# Side-chain swaps in a minibinder against a DUF2963 protein

The target, a DUF2963 domain-containing protein from Candidatus Phytoplasma solani, or possibly one domain of it: MDIETGGLIRQNEYRYRNDGTIENISEVDTNTNQVVKVTYYWQNGTTIDYVVEIVKGTNIKRETYYQDNGEKINYINELDIETGGLIRQNEYRYRNDGTIEAILEFKNYSFINKLVKETRAPKRPKYRAI

The starting minibinder, 74 residues long: MSSNPKYRIVYHAIRENSDGSKTVRFTVELEDGEKVMVMYIMDKNGKLQSLTKPEGLSEEDLKQIKERAKKLLQ

Modelled complex:
Amino acid sequence: MDIETGGLIRQNEYRYRNDGTIENISEVDTNTNQVVKVTYYWQNGTTIDYVVEIVKGTNIKRETYYQDNGEKINYINELDIETGGLIRQNEYRYRNDGTIEAILEFKNYSFINKLVKETRAPKRPKYRAI
Amino acid sequence: MSSNPKYRIVYHAIRENSDGSKTVRFTVELEDGEKVMVMYIMDKNGKLQSLTKPEGLSEEDLKQIKERAKKLLQ
Repeated sequence: MDIETGGLIRQNEYRYRNDGTIENISEVDTNTNQVVKVTYYWQNGTTIDYVVEIVKGTNIKRETYYQDNGEKINYINELDIETGGLIRQNEYRYRNDGTIEAILEFKNYSFINKLVKETRAPKRPKYRAI
Repeated sequence: MSSNPKYRIVYHAIRENSDGSKTVRFTVELEDGEKVMVMYIMDKNGKLQSLTKPEGLSEEDLKQIKERAKKLLQ
């Protein structure tokens, strides 16, 4: 069990399934005693399923969902913590060779989640960071 | 609400979640060329829920997309 990371800023709390595999790891801010990040794992206890975190200084919860092998981002939701409403989704699309083909950003306007940004990566050039 | 469906599903992706649920995300192109995201989750018991508040799609269009989601997530 890891109760410290990097010298007392964060404490890790492990939760296990009945079969002894890791279900999730919670990171707790030791100054506020609040959970700021939870990493959830697949049944094998080692492959990341998704990560939930509080965007520092905001009322936004970020959910990062990974592809089934836990290595690449599938999509990211950002939600208002108080309402649970989806504010934004970033969707990652990959080519068959595993490189990024496109990143799409949808924002929730008053009524629908509209595509507001689409970044297409050519085969070699790097995609633009937000 | 127009009578003719004026949308096109241009992309979908399915994710299986560790709790046994599945999600499908659609990118739907509307009549005016705008693209919206429509998302459903099916729990491990087969119950389907919408995760978005889609507007710009008629009730008939939403019914069709929901049926597509059911078939994809079965």

## The site

The target offers mostly β-strands, with aromatic and charged side chains intermixed. Binder Arg15 and Arg25 form salt bridges with target Asp49 and Glu91, respectively. The binder's third strand pairs backbone to backbone with target Asn113 and Leu115, and lays its Met37 against target Phe106.

All structures and outcomes here are computed rather than measured, with each swap judged by how a predicted interface scores. Each candidate is built from and compared with the reference, the best design so far.

## M39K

M39K is computed to be unfavorable. Binder Met39, on the third strand, rests against target Tyr75, whereas the lysine variant has no reliable placement. A charge may be a poor replacement for that nonpolar contact in these surroundings.

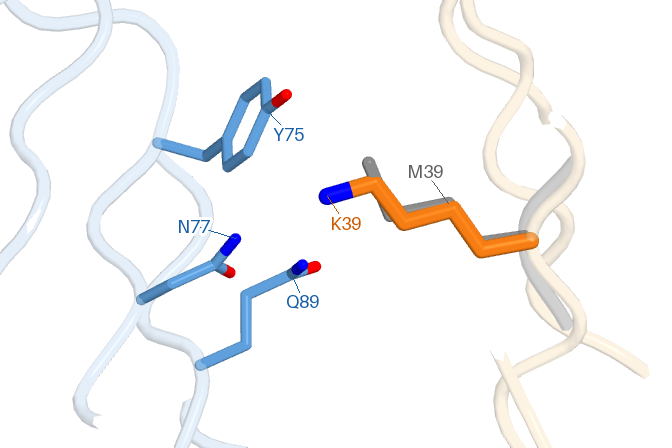
M39K overlaid on the reference pose, with the old side chain gray, the new one orange, and target Tyr75, Asn77 and Gln89 blue. These views use one predicted model apiece and draw its polar contacts as dashes; some don't hold up in repeat predictions, and the text doesn't count them.

## R15V/S18Q/K53Y

With R15V/S18Q/K53Y, the modelled interface deteriorates. Binder Arg15 and Ser18 both engage target Asp49 in the reference, while binder Lys53 is peripheral. The new pose is uncertain, but valine cannot reproduce arginine's salt bridge, which may contribute.

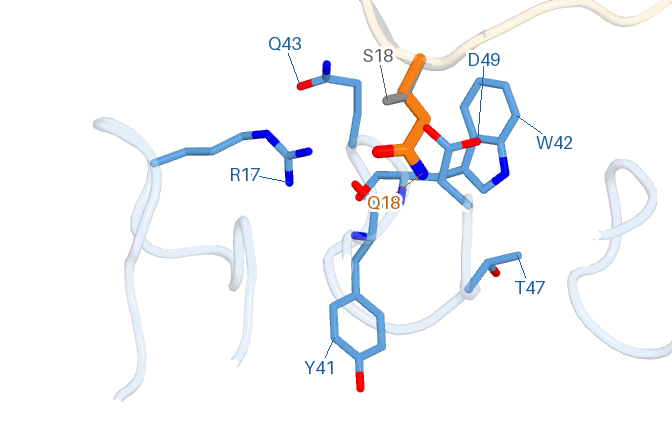
S18Q overlaid on the reference pose near target Trp42 and Asp49.

## E16D/V36T/E55S

E16D/V36T/E55S is predicted to be severely damaging. Binder Val36 and Glu55 originally lean on target Ile112, and binder Glu16 only grazes target Trp42. Disturbed packing around that isoleucine is plausible, though no dependable complex emerges to confirm it.

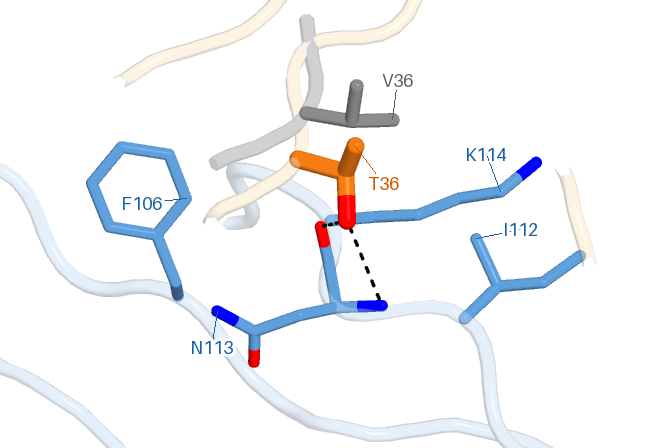
V36T beside target Ile112 and Lys114.

## Y11F/K35Y/V36S/K53E

Y11F/K35Y/V36S/K53E is expected to be a much weaker binder. The swaps alter binder Tyr11, against target Glu91 and Arg93, and third-strand residues lying along target Ile112, Lys114 and Leu115. With the new arrangement unresolved, no single swap can be blamed.

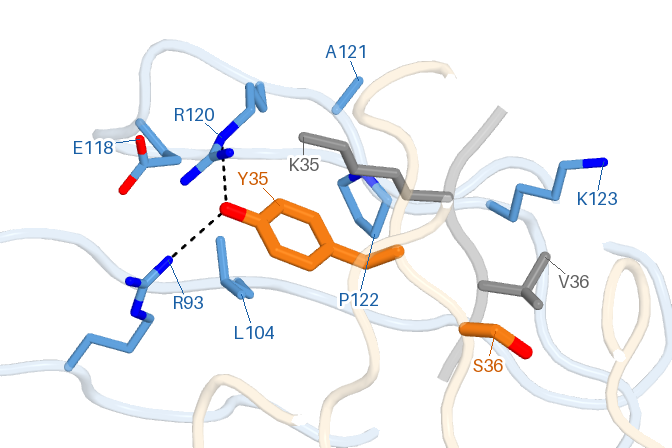
K35Y and V36S with target Arg93, Leu104 and Glu118.

## T27D

T27D is far inferior by the score. Binder Thr27, on the second strand, hydrogen-bonds to target Arg93. Aspartate might seem a natural partner for arginine, yet the candidate finds no convincing pose. Nearby target Glu91 and Phe106 may make a negative charge unwelcome.

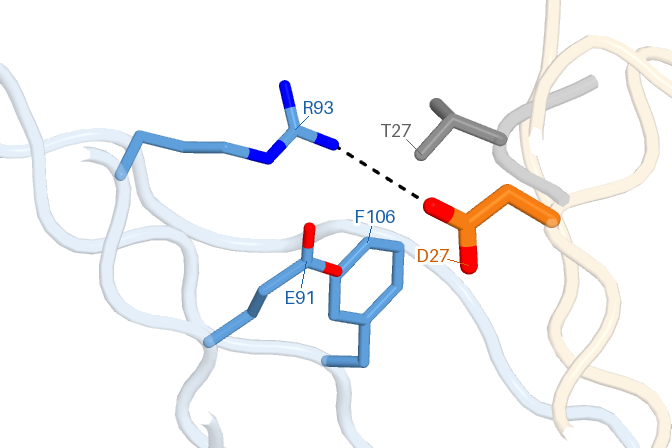
T27D among target Glu91, Arg93 and Phe106.

## S3K/N4S/M37E/T52S

S3K/N4S/M37E/T52S is computed to be strongly unfavorable. Of these binder positions, only Met37 makes substantial contact, with target Gln89, Phe106 and Asn113. Charging that packed position is the likeliest cause, although the new contacts cannot be trusted.

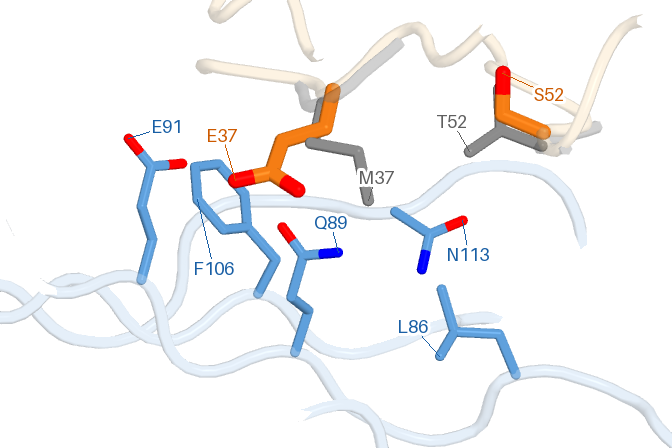
M37E and T52S overlaid on the reference pose near target Gln89, Phe106 and Asn113.

## E16N/S18Q/V36L/M37L

The modelled interface improves with E16N/S18Q/V36L/M37L, which becomes the reference. In the binder's loop, Ser18 reaches target Trp42 and Asp49; the longer Gln18 keeps both partners and adds hydrogen bonds to target Arg17, Gln43 and the Tyr41 backbone. Both new leucines preserve their predecessors' contacts, while binder Asn16 stays marginal and binder Met39 loses its packing against target Tyr75. Glutamine's reach may help, but its effect is not isolated.

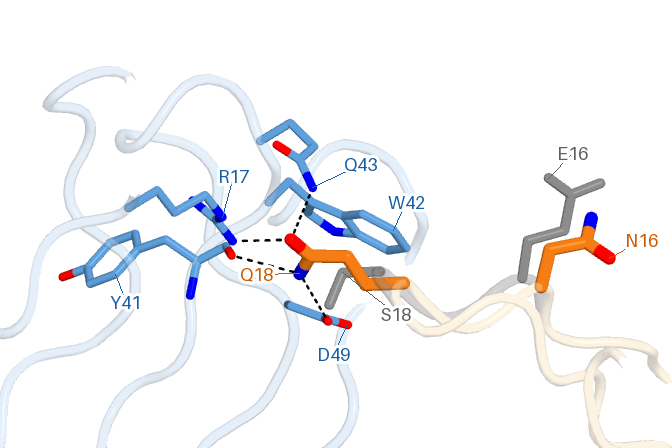
S18Q and E16N near target Arg17, Trp42, Gln43 and Asp49.

## T23L

T23L is predicted to be advantageous and is carried forward. At this second-strand position, threonine and leucine alike only brush target Tyr75, and elsewhere binder Glu55 loses contact with target Phe111. The contacts do not explain the gain.

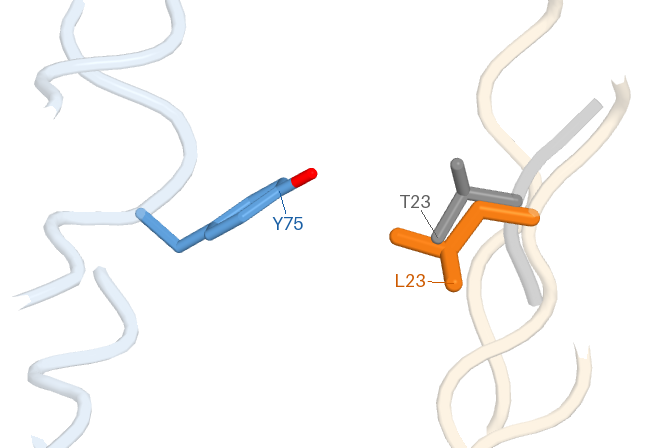
T23L beside target Tyr75.

## R25S/E34N/L37N

R25S/E34N/L37N scores as greatly inferior. It removes the charges that pair binder Arg25 with target Glu91 and binder Glu34 with target Lys114, and puts a polar amide where leucine meets target Phe106. Any of these could explain why no clear binding mode remains.

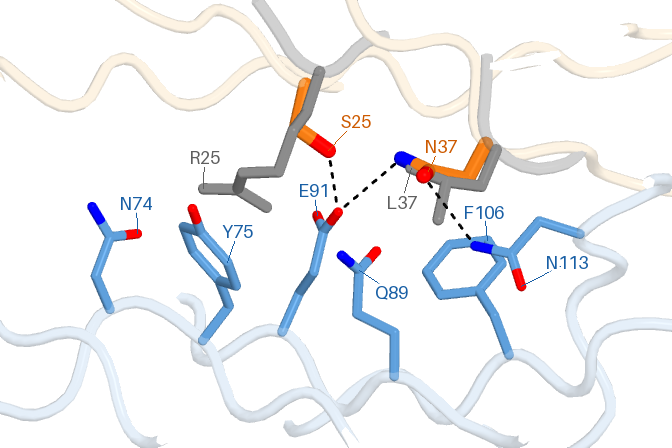
L37N and R25S with target Tyr75, Glu91 and Phe106.

## T27V/M39K/R68E

T27V/M39K/R68E is expected to be a much stronger binder and becomes the reference. Binder position 27 trades its hydrogen bond to target Arg93 for valine packing against target Phe106. Where binder Met39 hardly reaches the target, Lys39 hydrogen-bonds to target Gln89 and Asn113. Position 68, on the binder's helix, makes no lasting contact either way. Binder Ile14 and Asn16 also gain hydrogen bonds, to target Asn74 and Asp68.

M39K alone is computed to be unfavorable in the starting design, so its value probably depends on Val27 or the swaps adopted earlier.

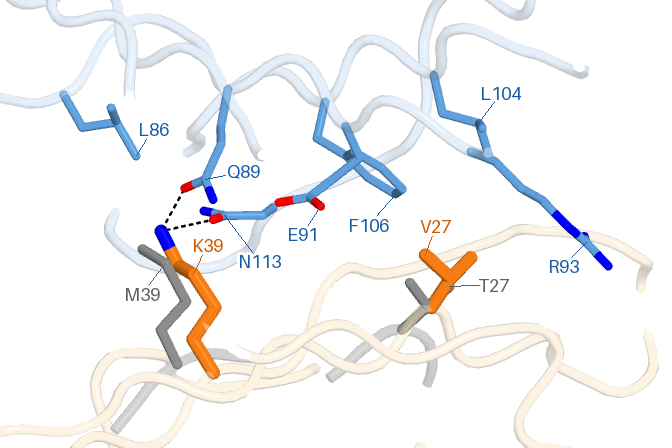
M39K and T27V with target Gln89, Arg93, Phe106 and Asn113.

## K35R/L37A/K39Q

Under K35R/L37A/K39Q, the modelled interface deteriorates sharply. Binder Arg35 keeps lysine's contacts with target Leu115 and Glu118. However, binder Ala37 no longer reaches target Gln89 or Glu91, and binder Gln39 lacks the hydrogen bond to target Asn113. The strand pairing at these positions survives, suggesting that it needs side-chain support.

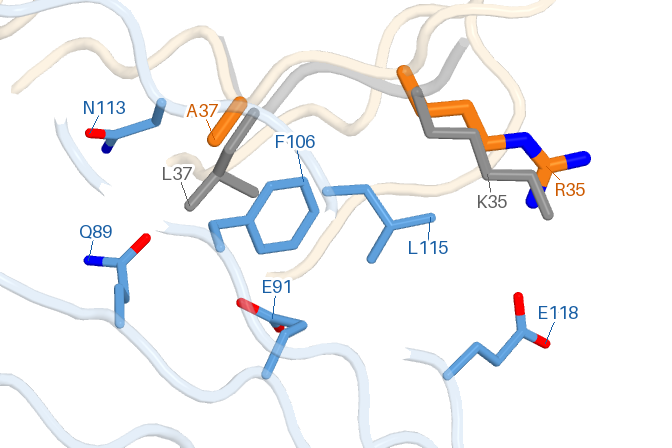
K35R and L37A with target Phe106, Leu115 and Glu118.

## Q18L

Q18L is predicted to be tolerated, with essentially no change, so the reference keeps Gln18. Leucine gives up hydrogen bonds to target Tyr41 and Asp49 but lies against target Trp42 and Gln43. Either packing compensates, or those bonds contribute little.

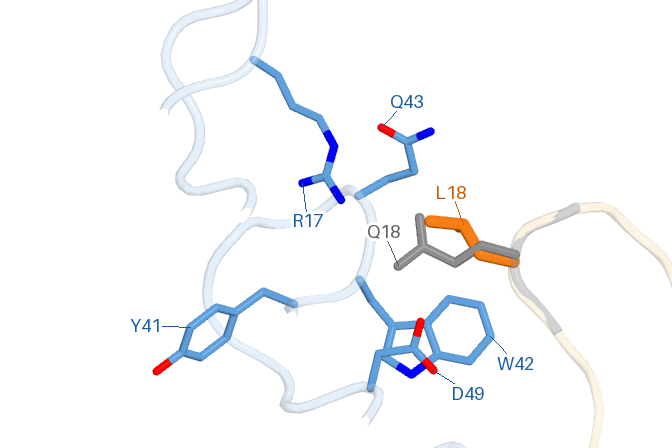
Q18L near target Trp42, Gln43 and Asp49.

## A13M/L23W/E34D

A13M/L23W/E34D is computed to be highly unfavorable. Binder Leu23 sits against target Tyr75 in the current reference, but the bulkier tryptophan only skims it. The shorter binder Asp34 loses the salt bridge to target Lys114, while binder position 13 remains marginal. Both losses may matter.

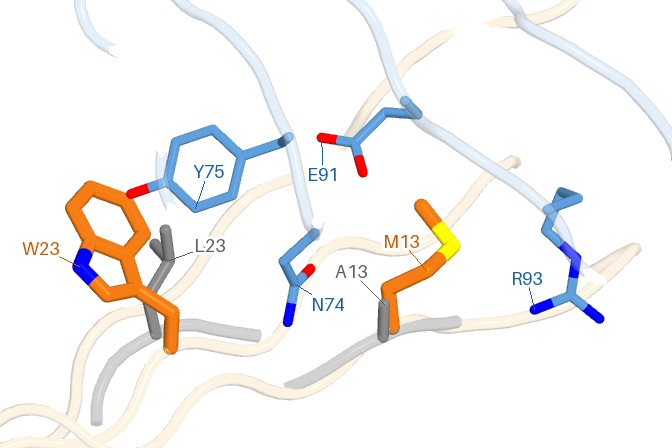
A13M and L23W near target Asn74, Tyr75 and Glu91.

## I14L/R15K/R25V/L37M

A much weaker binder is expected from I14L/R15K/R25V/L37M. The candidate cannot be placed reliably, but the binder's arginines are the natural suspects. Lysine may not reproduce Arg15's hydrogen bonds to the backbone of target Asp49 and Tyr66, and valine cannot replace Arg25's salt bridge to target Glu91.

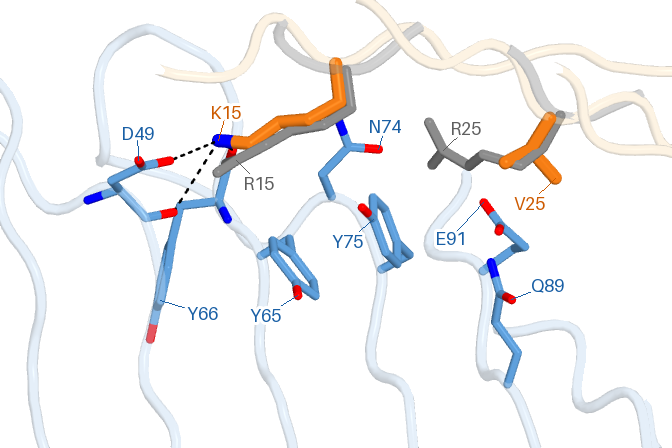
R15K and R25V with target Asp49, Tyr66, Asn74 and Glu91.

## I14Q/R25Y/K39N/E55L

By the score, I14Q/R25Y/K39N/E55L is far inferior. Binder Tyr25 hydrogen-bonds to target Tyr75 and Gln89 but lacks arginine's bonds to target Asn74 and Glu91. Binder Asn39 falls out of steady contact, while binder positions 14 and 55 keep their partners. The new contacts apparently cannot replace those of the long, positive side chains.

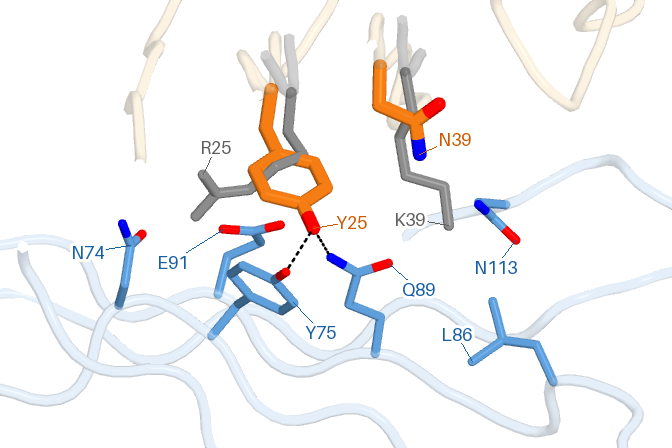
R25Y and K39N with target Tyr75, Gln89, Glu91 and Asn113.

## Q18T/R25E/K53L

Q18T/R25E/K53L is predicted to be very damaging. Its pose is indeterminate, but R25E would turn attraction to target Glu91 into repulsion. Replacing binder Gln18 beside target Trp42, or binder Lys53 against target Phe111, may also contribute.

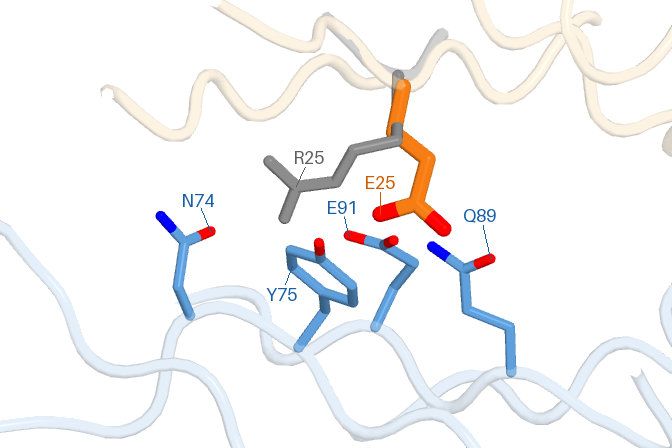
R25E overlaid on the reference pose near target Asn74, Tyr75 and Glu91.

## Y11E/A13H/K35D

The modelled interface deteriorates greatly with Y11E/A13H/K35D, and no trustworthy geometry results. The binder loses Tyr11's ring against target Arg93 and Lys35's salt bridge to target Glu118. An aspartate facing that glutamate is plausibly repelled.

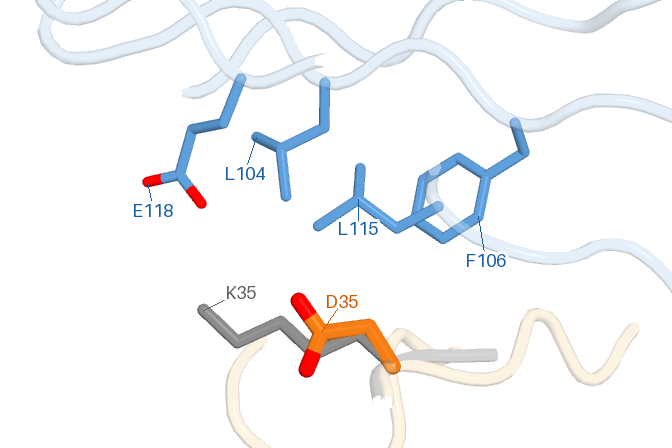
K35D near target Leu115 and Glu118.

## R25P

R25P is computed to be very unfavorable. Binder Arg25 engages target Asn74, Tyr75 and Glu91, whereas proline scarcely reaches that glutamate. Binder Lys39 also loses its bond to target Asn113. Proline lacks a backbone NH, so strand distortion may compound the side-chain loss.

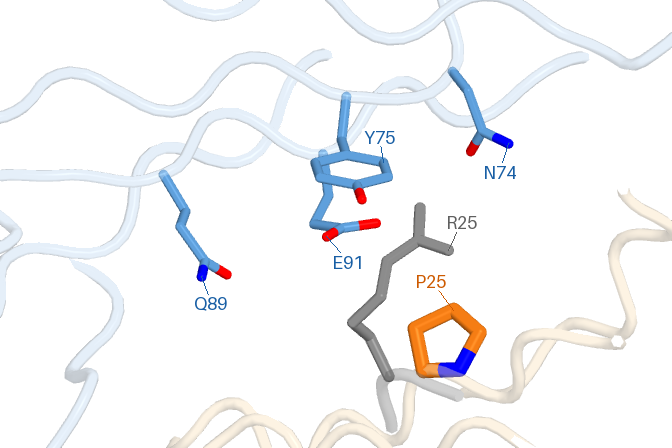
R25P with target Asn74, Tyr75 and Glu91.

## The final design

The best design carries E16N/S18Q/T23L/T27V/V36L/M37L/M39K/R68E. It is far superior to the start by the score, and its interface is predicted with confidence.

Its sequence: MSSNPKYRIVYHAIRNNQDGSKLVRFVVELEDGEKLLVKYIMDKNGKLQSLTKPEGLSEEDLKQIKEEAKKLLQ

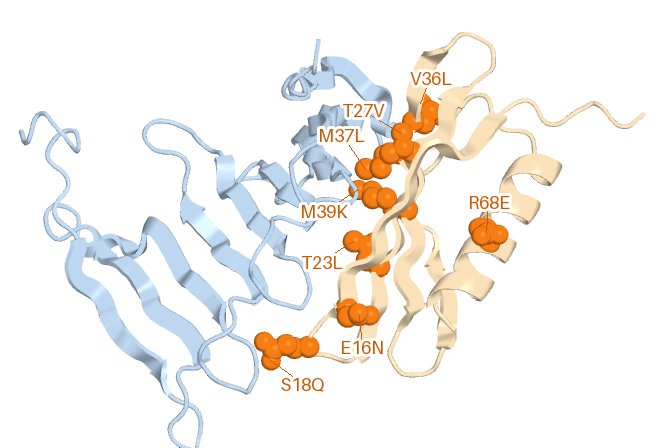
The final complex, with the target pale blue, the binder pale orange and side chains that differ from the start as orange spheres.

## What this target wants

The predictions favor complementary charges around a nonpolar patch. Binder Arg15 and Arg25 pair with target Asp49 and Glu91 while also hydrogen-bonding and packing against tyrosines. Binder Glu34 and Lys35 match target Lys114 and Glu118.

At target Phe106, they favor valine at binder position 27 and a sizeable hydrophobe such as leucine at 37, with the third strand's backbone paired to the target. In that setting, binder Lys39 reaches target Gln89 and Asn113. Leucine suits binder position 23, and 18 accepts glutamine or leucine.

The predictions disfavor aspartate at binder position 27 and proline at 25. Less certainly, because the evidence comes from combined swaps, they also disfavor other replacements of the two arginines, shortening Glu34, reversing Lys35's charge, and small or polar residues at 37.